The target was an aminotransferase class III-fold pyridoxal phosphate-dependent enzyme from Actinomycetes.

Target sequence, possibly one domain of the enzyme: MLAAAADKTLEIVSRPEFLAHVRTVGAHLMERLRDLATRYPRIGDVRGLGLMIGLELVDRDGRPDTPLTLHLAHRGMDHGLILRTSRYGRGNVLKIRPPLIITTEEADLLCDRLETLFAAEAT

Starting nanobody, numbered sequentially along the chain: EVQLVESGGGLVQAGGSLRLSCAASGSISNVNAIGWYRQAPGKQRVVVASIYSTGGTLYSNSVKGRFTISRDNAKNTVYLQMNSLKPEDTAVYYCWLLKDRRRPYWGQGTQVTVSS

Folding the sequences together gives this model.
Amino acid sequence: MLAAAADKTLEIVSRPEFLAHVRTVGAHLMERLRDLATRYPRIGDVRGLGLMIGLELVDRDGRPDTPLTLHLAHRGMDHGLILRTSRYGRGNVLKIRPPLIITTEEADLLCDRLETLFAAEAT
Amino acid sequence: EVQLVESGGGLVQAGGSLRLSCAASGSISNVNAIGWYRQAPGKQRVVVASIYSTGGTLYSNSVKGRFTISRDNAKNTVYLQMNSLKPEDTAVYYCWLLKDRRRPYWGQGTQVTVSS
Repeated sequence: MLAAAADKTLEIVSRPEFLAHVRTVGAHLMERLRDLATRYPRIGDVRGLGLMIGLELVDRDGRPDTPLTLHLAHRGMDHGLILRTSRYGRGNVLKIRPPLIITTEEADLLCDRLETLFAAEAT
Repeated sequence: EVQLVESGGGLVQAGGSLRLSCAASGSISNVNAIGWYRQAPGKQRVVVASIYSTGGTLYSNSVKGRFTISRDNAKNTVYLQMNSLKPEDTAVYYCWLLKDRRRPYWGQGTQVTVSS
């Protein structure tokens, strides 16, 4: 039973058109997040490959800001976001790992939620 | 600059209902997000509900199923219908919006007190 369900999932995610979808939505998400970074200077860098994306957080001097990173990861739950931190909470990268089946509409909603998180909570 | 004025707060018994209104001094049809935060005494201000430019909504887990956010763009007003109120909902409720600018606009707040 579990093996049959896992086999079906692997078949779907291996299709070339599914991988192209992941790359396309990932590129869209990166474009949106880089635009967000131009408006919120606490985002020092946006990095990613496909749907594996990280936001590097910095203080006013451009130095890594671990306290801000932990704060936003915690507060993200109130904004409907599940955000991970780098280096077991000692780093300054917010990790965004959306589901591989994410649609463009869902990626836009994710970005809207991130924007409100940064606008209201990244002080 | 946009000014936001909240109204509809007050004292209500647990289990009761209130409807908050937030009137904006300018158009709200093109905002990135609009919604409500609340701040209980001695606590940080936390999100309650939001409407995004995409039409999507967000409710904090503590209010899901009890609160409903809505907007009337023609009146430049956002509403928060609060049902099944609990003493834990006691707070100052702030209207909030994010426009094409980087900083948010905040109202002055309206007190909601839920007595047990």

All structures and binding effects were computed by a model, not measured.

The first step was Tyr52Thr in the nanobody's CDR2 loop, where the tyrosine lay against the target's Leu109, Asp112, Arg113 and Thr116. The mutation was predicted to diminish binding greatly. The model could no longer place the nanobody reliably, perhaps because threonine was too small to cover that stretch of helix.

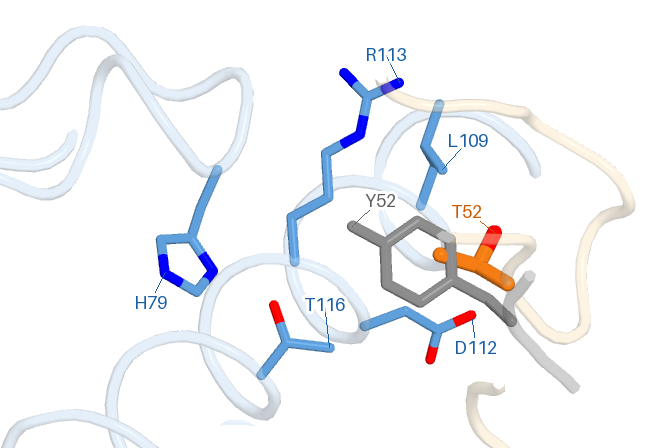
Tyr52Thr near target Leu109, Asp112, Arg113 and Thr116, with the old side chain in gray, the new one in orange and target residues in blue. Here and below, any dashes link polar atoms that lie close in one sampled model; a bond that most other predictions lack is treated as absent in the text.

Next, Asn32Gln lengthened a CDR1 side chain that had no consistent contact with the target. The modelled interaction got weaker. Glutamine only grazed the target's Glu115, while nanobody Tyr37 lost its hydrogen bond to target Glu121 and nanobody Trp96 lost contact with target Ala120. The extra length may have disturbed the fit elsewhere.

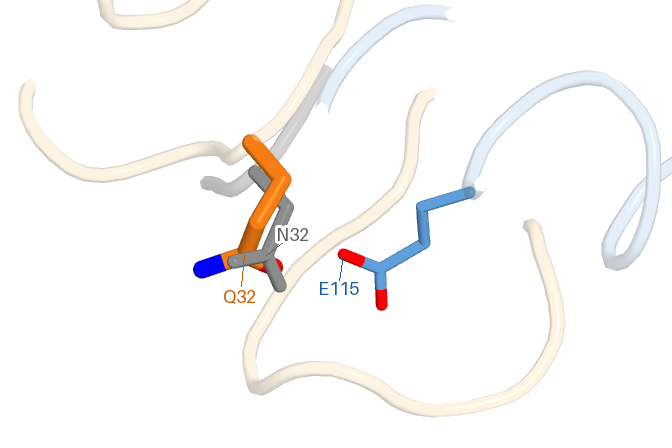
Asn32Gln beside the target's Glu115.

The third step combined Thr54Asp and Leu58Ser in CDR2 with Arg101Leu in CDR3. Thr54 had hydrogen-bonded to the target's Asp112, Leu58 had rested on its His79, and Arg101 had no lasting partner. The predicted effect was strongly negative, with no dependable binding position. Placing one aspartate near another could have caused repulsion, though the three mutations were not tested separately.

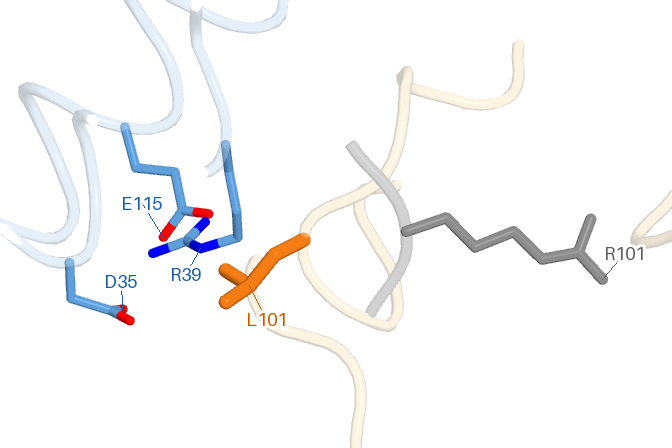
Arg101Leu laid onto the earlier pose, with target Asp35, Arg39 and Glu115.

Still working from the starting design, step four brought together Thr54Ile, Leu58Ser and Arg102Gly. It replaced the same partners of target Asp112 and His79, plus a CDR3 arginine that brushed target Arg39 and Tyr40. By the model, this variant was far less likely to bind, and its placement was uncertain. Isoleucine lacks threonine's hydroxyl and serine offers less surface than leucine, so either loss might have contributed.

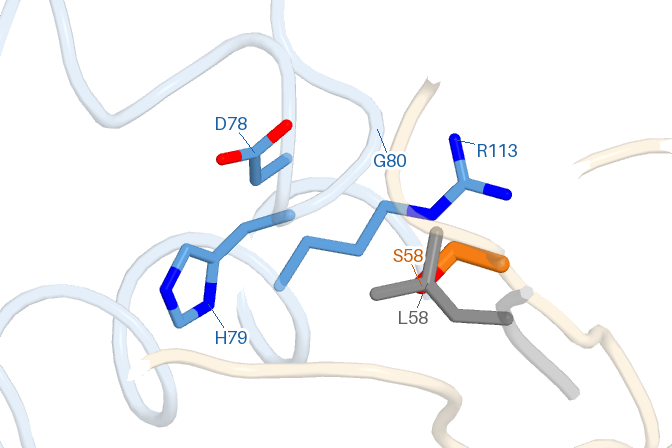
Leu58Ser with target Asp78, His79, Gly80 and Arg113.

Pro104Ile changed a CDR3 proline that sat against the target's Ala119. It was predicted to boost binding, and this design became the running best. The nanobody shifted, with isoleucine reaching target Glu115 as well as Ala119. Nanobody Asn32 now touched target Asp112, and Tyr37 traded its bond to target Glu121 for contact with His79 and a hydrogen bond to the Thr116 backbone. Nanobody Arg45 lost its backbone hydrogen bond to target Arg75, and Tyr52 its snug fit against target Thr116. A larger nonpolar side chain and a freer backbone may have allowed a better overall seating.

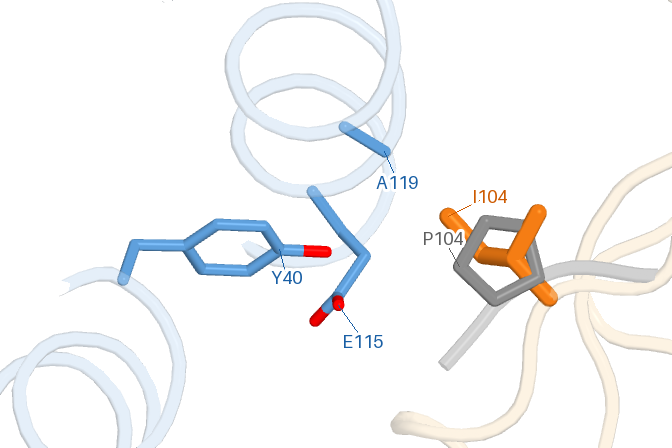
Pro104Ile with target Tyr40, Glu115 and Ala119, the old binder laid onto the new pose.

With Ile104 carried forward, Tyr52Phe removed the hydroxyl from a ring that touched target Leu109, Asp112 and Arg113 and hydrogen-bonded to Thr116. The modelled interaction became much weaker. Phenylalanine kept the ring contacts but lost the hydrogen bond, and nanobody Tyr37 came away from target His79. In this setting, the hydroxyl apparently helped hold the nanobody in position.

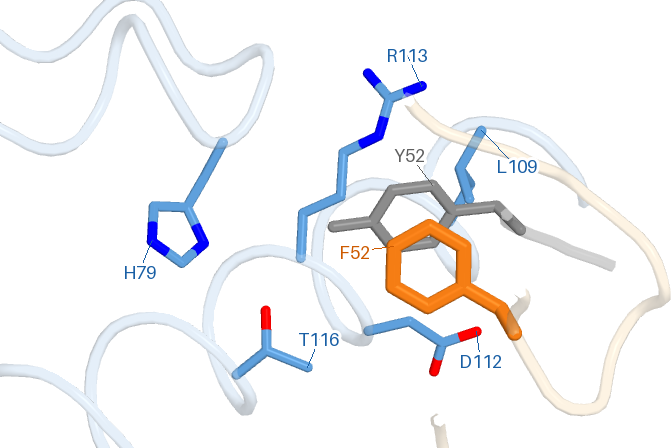
Tyr52Phe among target His79, Leu109, Asp112, Arg113 and Thr116.

Tyr52Arg swapped the same tyrosine, with its helix contacts and bond to target Thr116, for a long, positively charged residue. The predicted effect was again strongly negative. No convincing complex emerged. A flexible chain was probably a poor substitute for a flat ring, and the target's Arg113 may have offset any attraction to its Asp112.

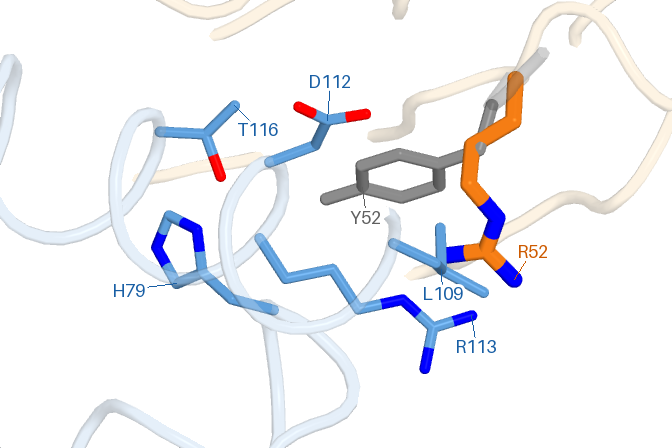
Tyr52Arg laid onto the earlier pose, near target Leu109, Asp112, Arg113 and Thr116.

Step eight made three CDR2 mutations: Tyr52Phe, Gly56Ser and Leu58Asp. Tyr52 still lay along the target helix, bonded to its Thr116, while Gly56 had no regular contact and Leu58 touched target His79 and Gly80. The combination was predicted to boost binding greatly, and all three joined Ile104 in the running best.

Phe52 covered target Leu109, Asp112, Arg113 and Thr116, and Ser56 skimmed Leu109 and Arg113. Asp58 stayed against target His79 and formed a salt bridge with Arg113. Elsewhere, nanobody Arg45 met target Ala120 and nanobody Arg101 gained a backbone hydrogen bond to target Arg39, although Asn32 and Tyr37 eased away from target Asp112 and His79, respectively. The new charge pair was a plausible source of the gain, but no variant isolated it. Since Tyr52Phe alone had fared badly, its effect seemed to depend on its neighbours.

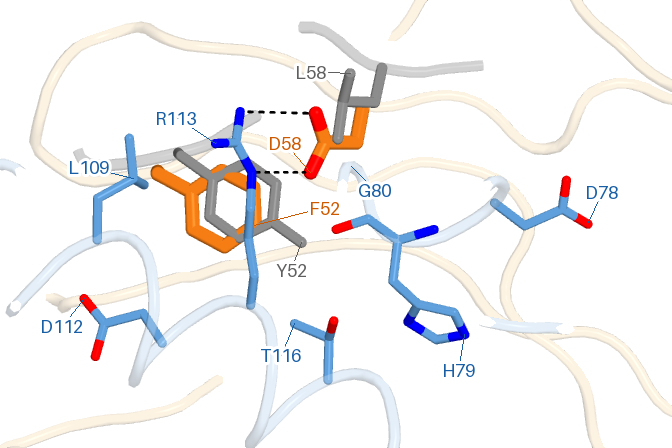
Tyr52Phe and Leu58Asp with target His79, Leu109, Asp112, Arg113 and Thr116.

Arg101Tyr came next. In the new running best, this CDR3 arginine formed a salt bridge with target Asp108, made the backbone hydrogen bond to Arg39 and lay against Arg32 despite their like charges. The model rated the variant far less likely to bind and found no reliable position for it. Tyrosine could not preserve the salt bridge, which suggested that this attraction had outweighed the nearby repulsion.

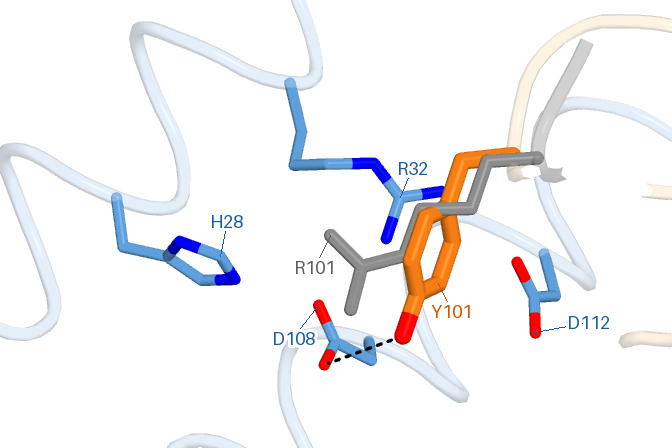
Arg101Tyr near target His28, Arg32, Asp108 and Asp112.

The tenth step altered CDR3 with Leu98Tyr, Arg101Tyr and Ile104His. Leu98 had touched target Asp112 and Glu115, Arg101 had paired with target Asp108, and Ile104 had leaned on target Glu115. Predicted binding diminished sharply, leaving no trustworthy contacts to inspect. Arg101Tyr had already done that alone, so the result said little about histidine at position 104.

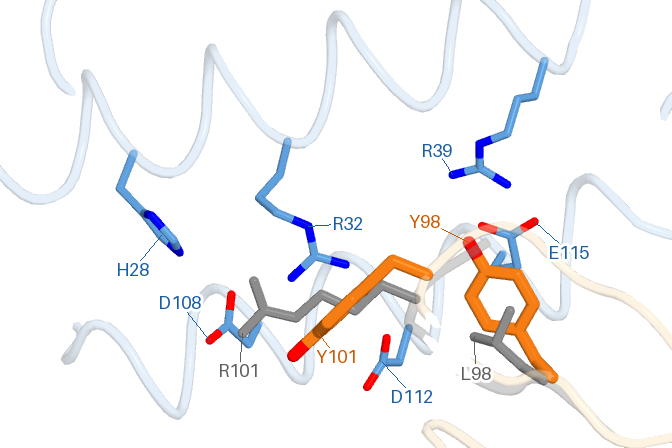
Arg101Tyr and Leu98Tyr laid onto the earlier pose, with target Arg32, Arg39, Asp108, Asp112 and Glu115.

Leu98Tyr was then tried by itself, replacing the leucine that sat against target Asp112 and Glu115. The modelled interaction got far weaker. Locally the tyrosine looked well connected, hydrogen-bonding to target Tyr40 and Glu115 and resting on Glu115 and Ala119. In the nanobody's framework, however, Tyr37 lost its close fit with target Thr116, and Gln44 lost both a hydrogen bond to target His71 and its packing against Glu121. The larger ring may have won its new contacts by unsettling distant ones.

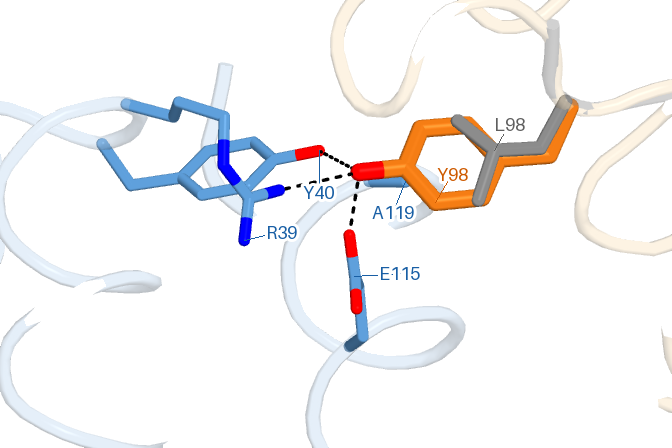
Leu98Tyr with target Arg39, Tyr40, Glu115 and Ala119, the old binder laid onto the new pose.

Step twelve combined Asn32Tyr, Ser50Lys and Phe52Tyr. Asn32 and Ser50 had made only glancing contact with target Asp112 and Thr116, respectively, while Phe52 covered the target helix from Leu109 to Thr116. The predicted effect was large and negative, and the complex was poorly defined. Tyrosine had worked at position 52 in earlier designs, so crowding from the other two mutations was a reasonable but unproven suspicion.

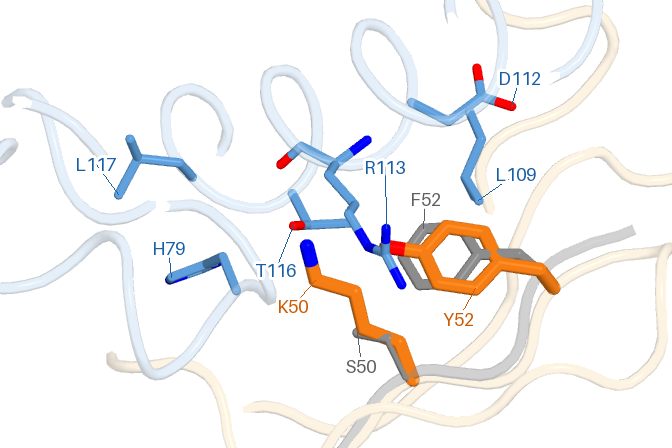
Phe52Tyr and Ser50Lys laid onto the earlier pose, near target His79, Asp112, Arg113 and Thr116.

Phe52Ser, Thr54Ser and Asp58Tyr followed. They replaced the ring on the target helix, a threonine that now only brushed target Leu109, and the aspartate engaging target His79 and Arg113. Binding became much less likely, by the model, which could not settle on an arrangement. Removing both the ring at 52 and the salt bridge at 58 probably left CDR2 with little grip.

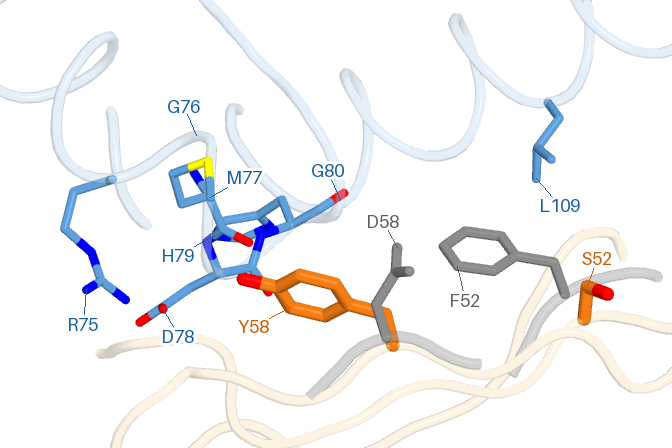
Phe52Ser and Asp58Tyr laid onto the earlier pose, with target Asp78, His79, Gly80 and Leu109.

The next step introduced Ser50His, Phe52Leu and Arg101Thr. Ser50 had lightly touched target Thr116, Phe52 had spanned the same helix, and Arg101 had reached target Arg32, Arg39 and Asp108. Together they were predicted to diminish binding severely, and no credible placement resulted. The loss of the aromatic face, the loss of the charge or the added bulk at 50 could each have played a part.

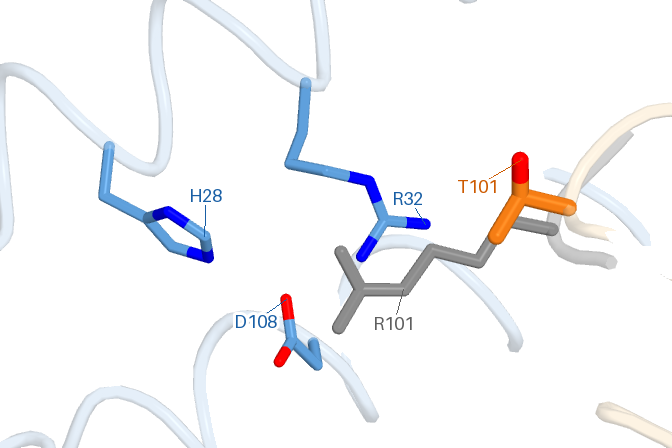
Arg101Thr laid onto the earlier pose, near target His28, Arg32 and Asp108.

Ser56Thr, Leu98Phe and Arg101Tyr made up step fifteen. Ser56 had grazed target Leu109 and Arg113, Leu98 had rested on target Asp112 and Glu115, and Arg101 had held the salt bridge to target Asp108. The modelled interaction weakened greatly, with no clear binding position. That matched the earlier trouble with a ring at 98 or 101, and left the effect of Ser56Thr unknown.

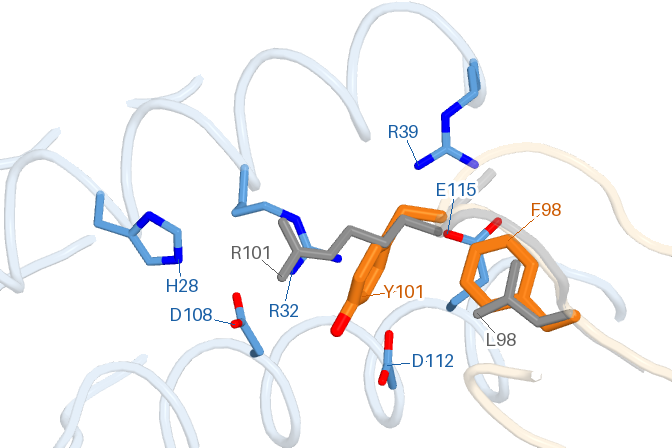
Arg101Tyr and Leu98Phe laid onto the earlier pose, with target Arg32, Asp108, Asp112 and Glu115.

Step sixteen tried Asn32Ile, Asp58Gly and Ile104Leu. Asn32 had been in faint contact with target Asp112, Asp58 had engaged target His79 and Arg113, and Ile104 had touched target Glu115. The predicted effect was strongly negative, and the model was unsure where the nanobody belonged. Glycine could not form the salt bridge, a likely cost, though the other mutations may also have mattered.

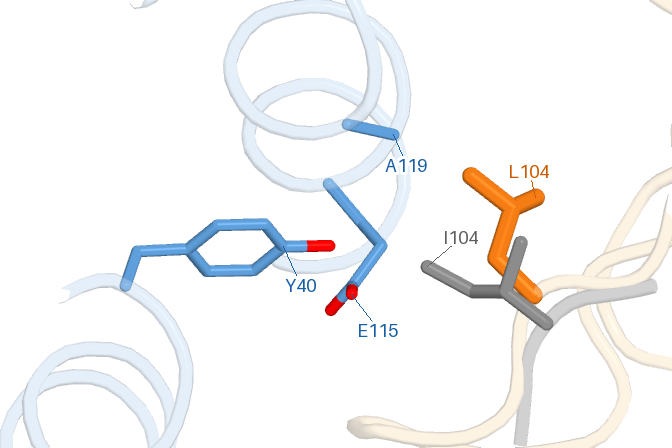
Ile104Leu laid onto the earlier pose, beside target Tyr40, Glu115 and Ala119.

The best design overall came from step eight and carried Tyr52Phe, Gly56Ser, Leu58Asp and Pro104Ile. By the model, it was far more likely to bind than the starting nanobody, and its interface was predicted with confidence.

Final sequence: EVQLVESGGGLVQAGGSLRLSCAASGSISNVNAIGWYRQAPGKQRVVVASIFSTGSTDYSNSVKGRFTISRDNAKNTVYLQMNSLKPEDTAVYYCWLLKDRRRIYWGQGTQVTVSS

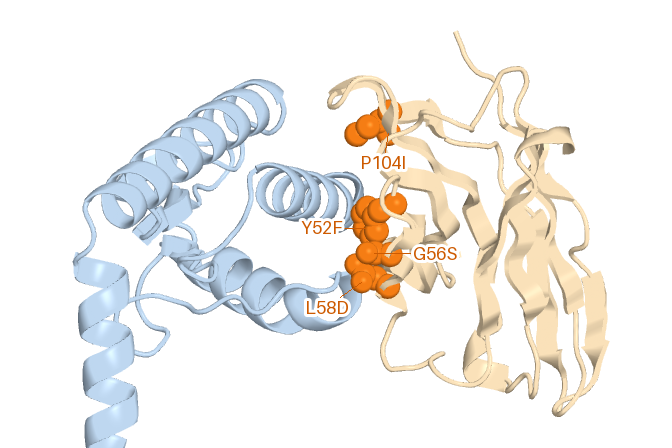
The whole final complex, with the target in pale blue, the binder in pale orange and side chains that differ from the start as orange spheres.

Against this target, the predictions favored a binder that covered the helix from Leu109 to Ala120 with aromatic and aliphatic side chains and matched the charges nearby. In CDR2, that meant a ring at 52, with phenylalanine favored only alongside Ser56 and Asp58, the latter facing target Arg113. In CDR3, it meant leucine at 98 and isoleucine at 104 against target Glu115, and arginine at 101 for target Asp108. Nanobody Arg102 added a salt bridge to target Asp35.

Unmutated positions carried the rest of the modelled interface: nanobody Tyr37, Arg45, Trp96 and Trp106 around target Thr116 and Ala120, Gln44, Val46 and Val47 at target Glu121, and Val47, Ser60 and Asn61 at target Asp78. The predictions disfavored small or charged residues at 52, rings at 98, glutamine at 32 and every variant that gave up the salt bridge at 58 or 101, though several of those warnings rested on combined mutations.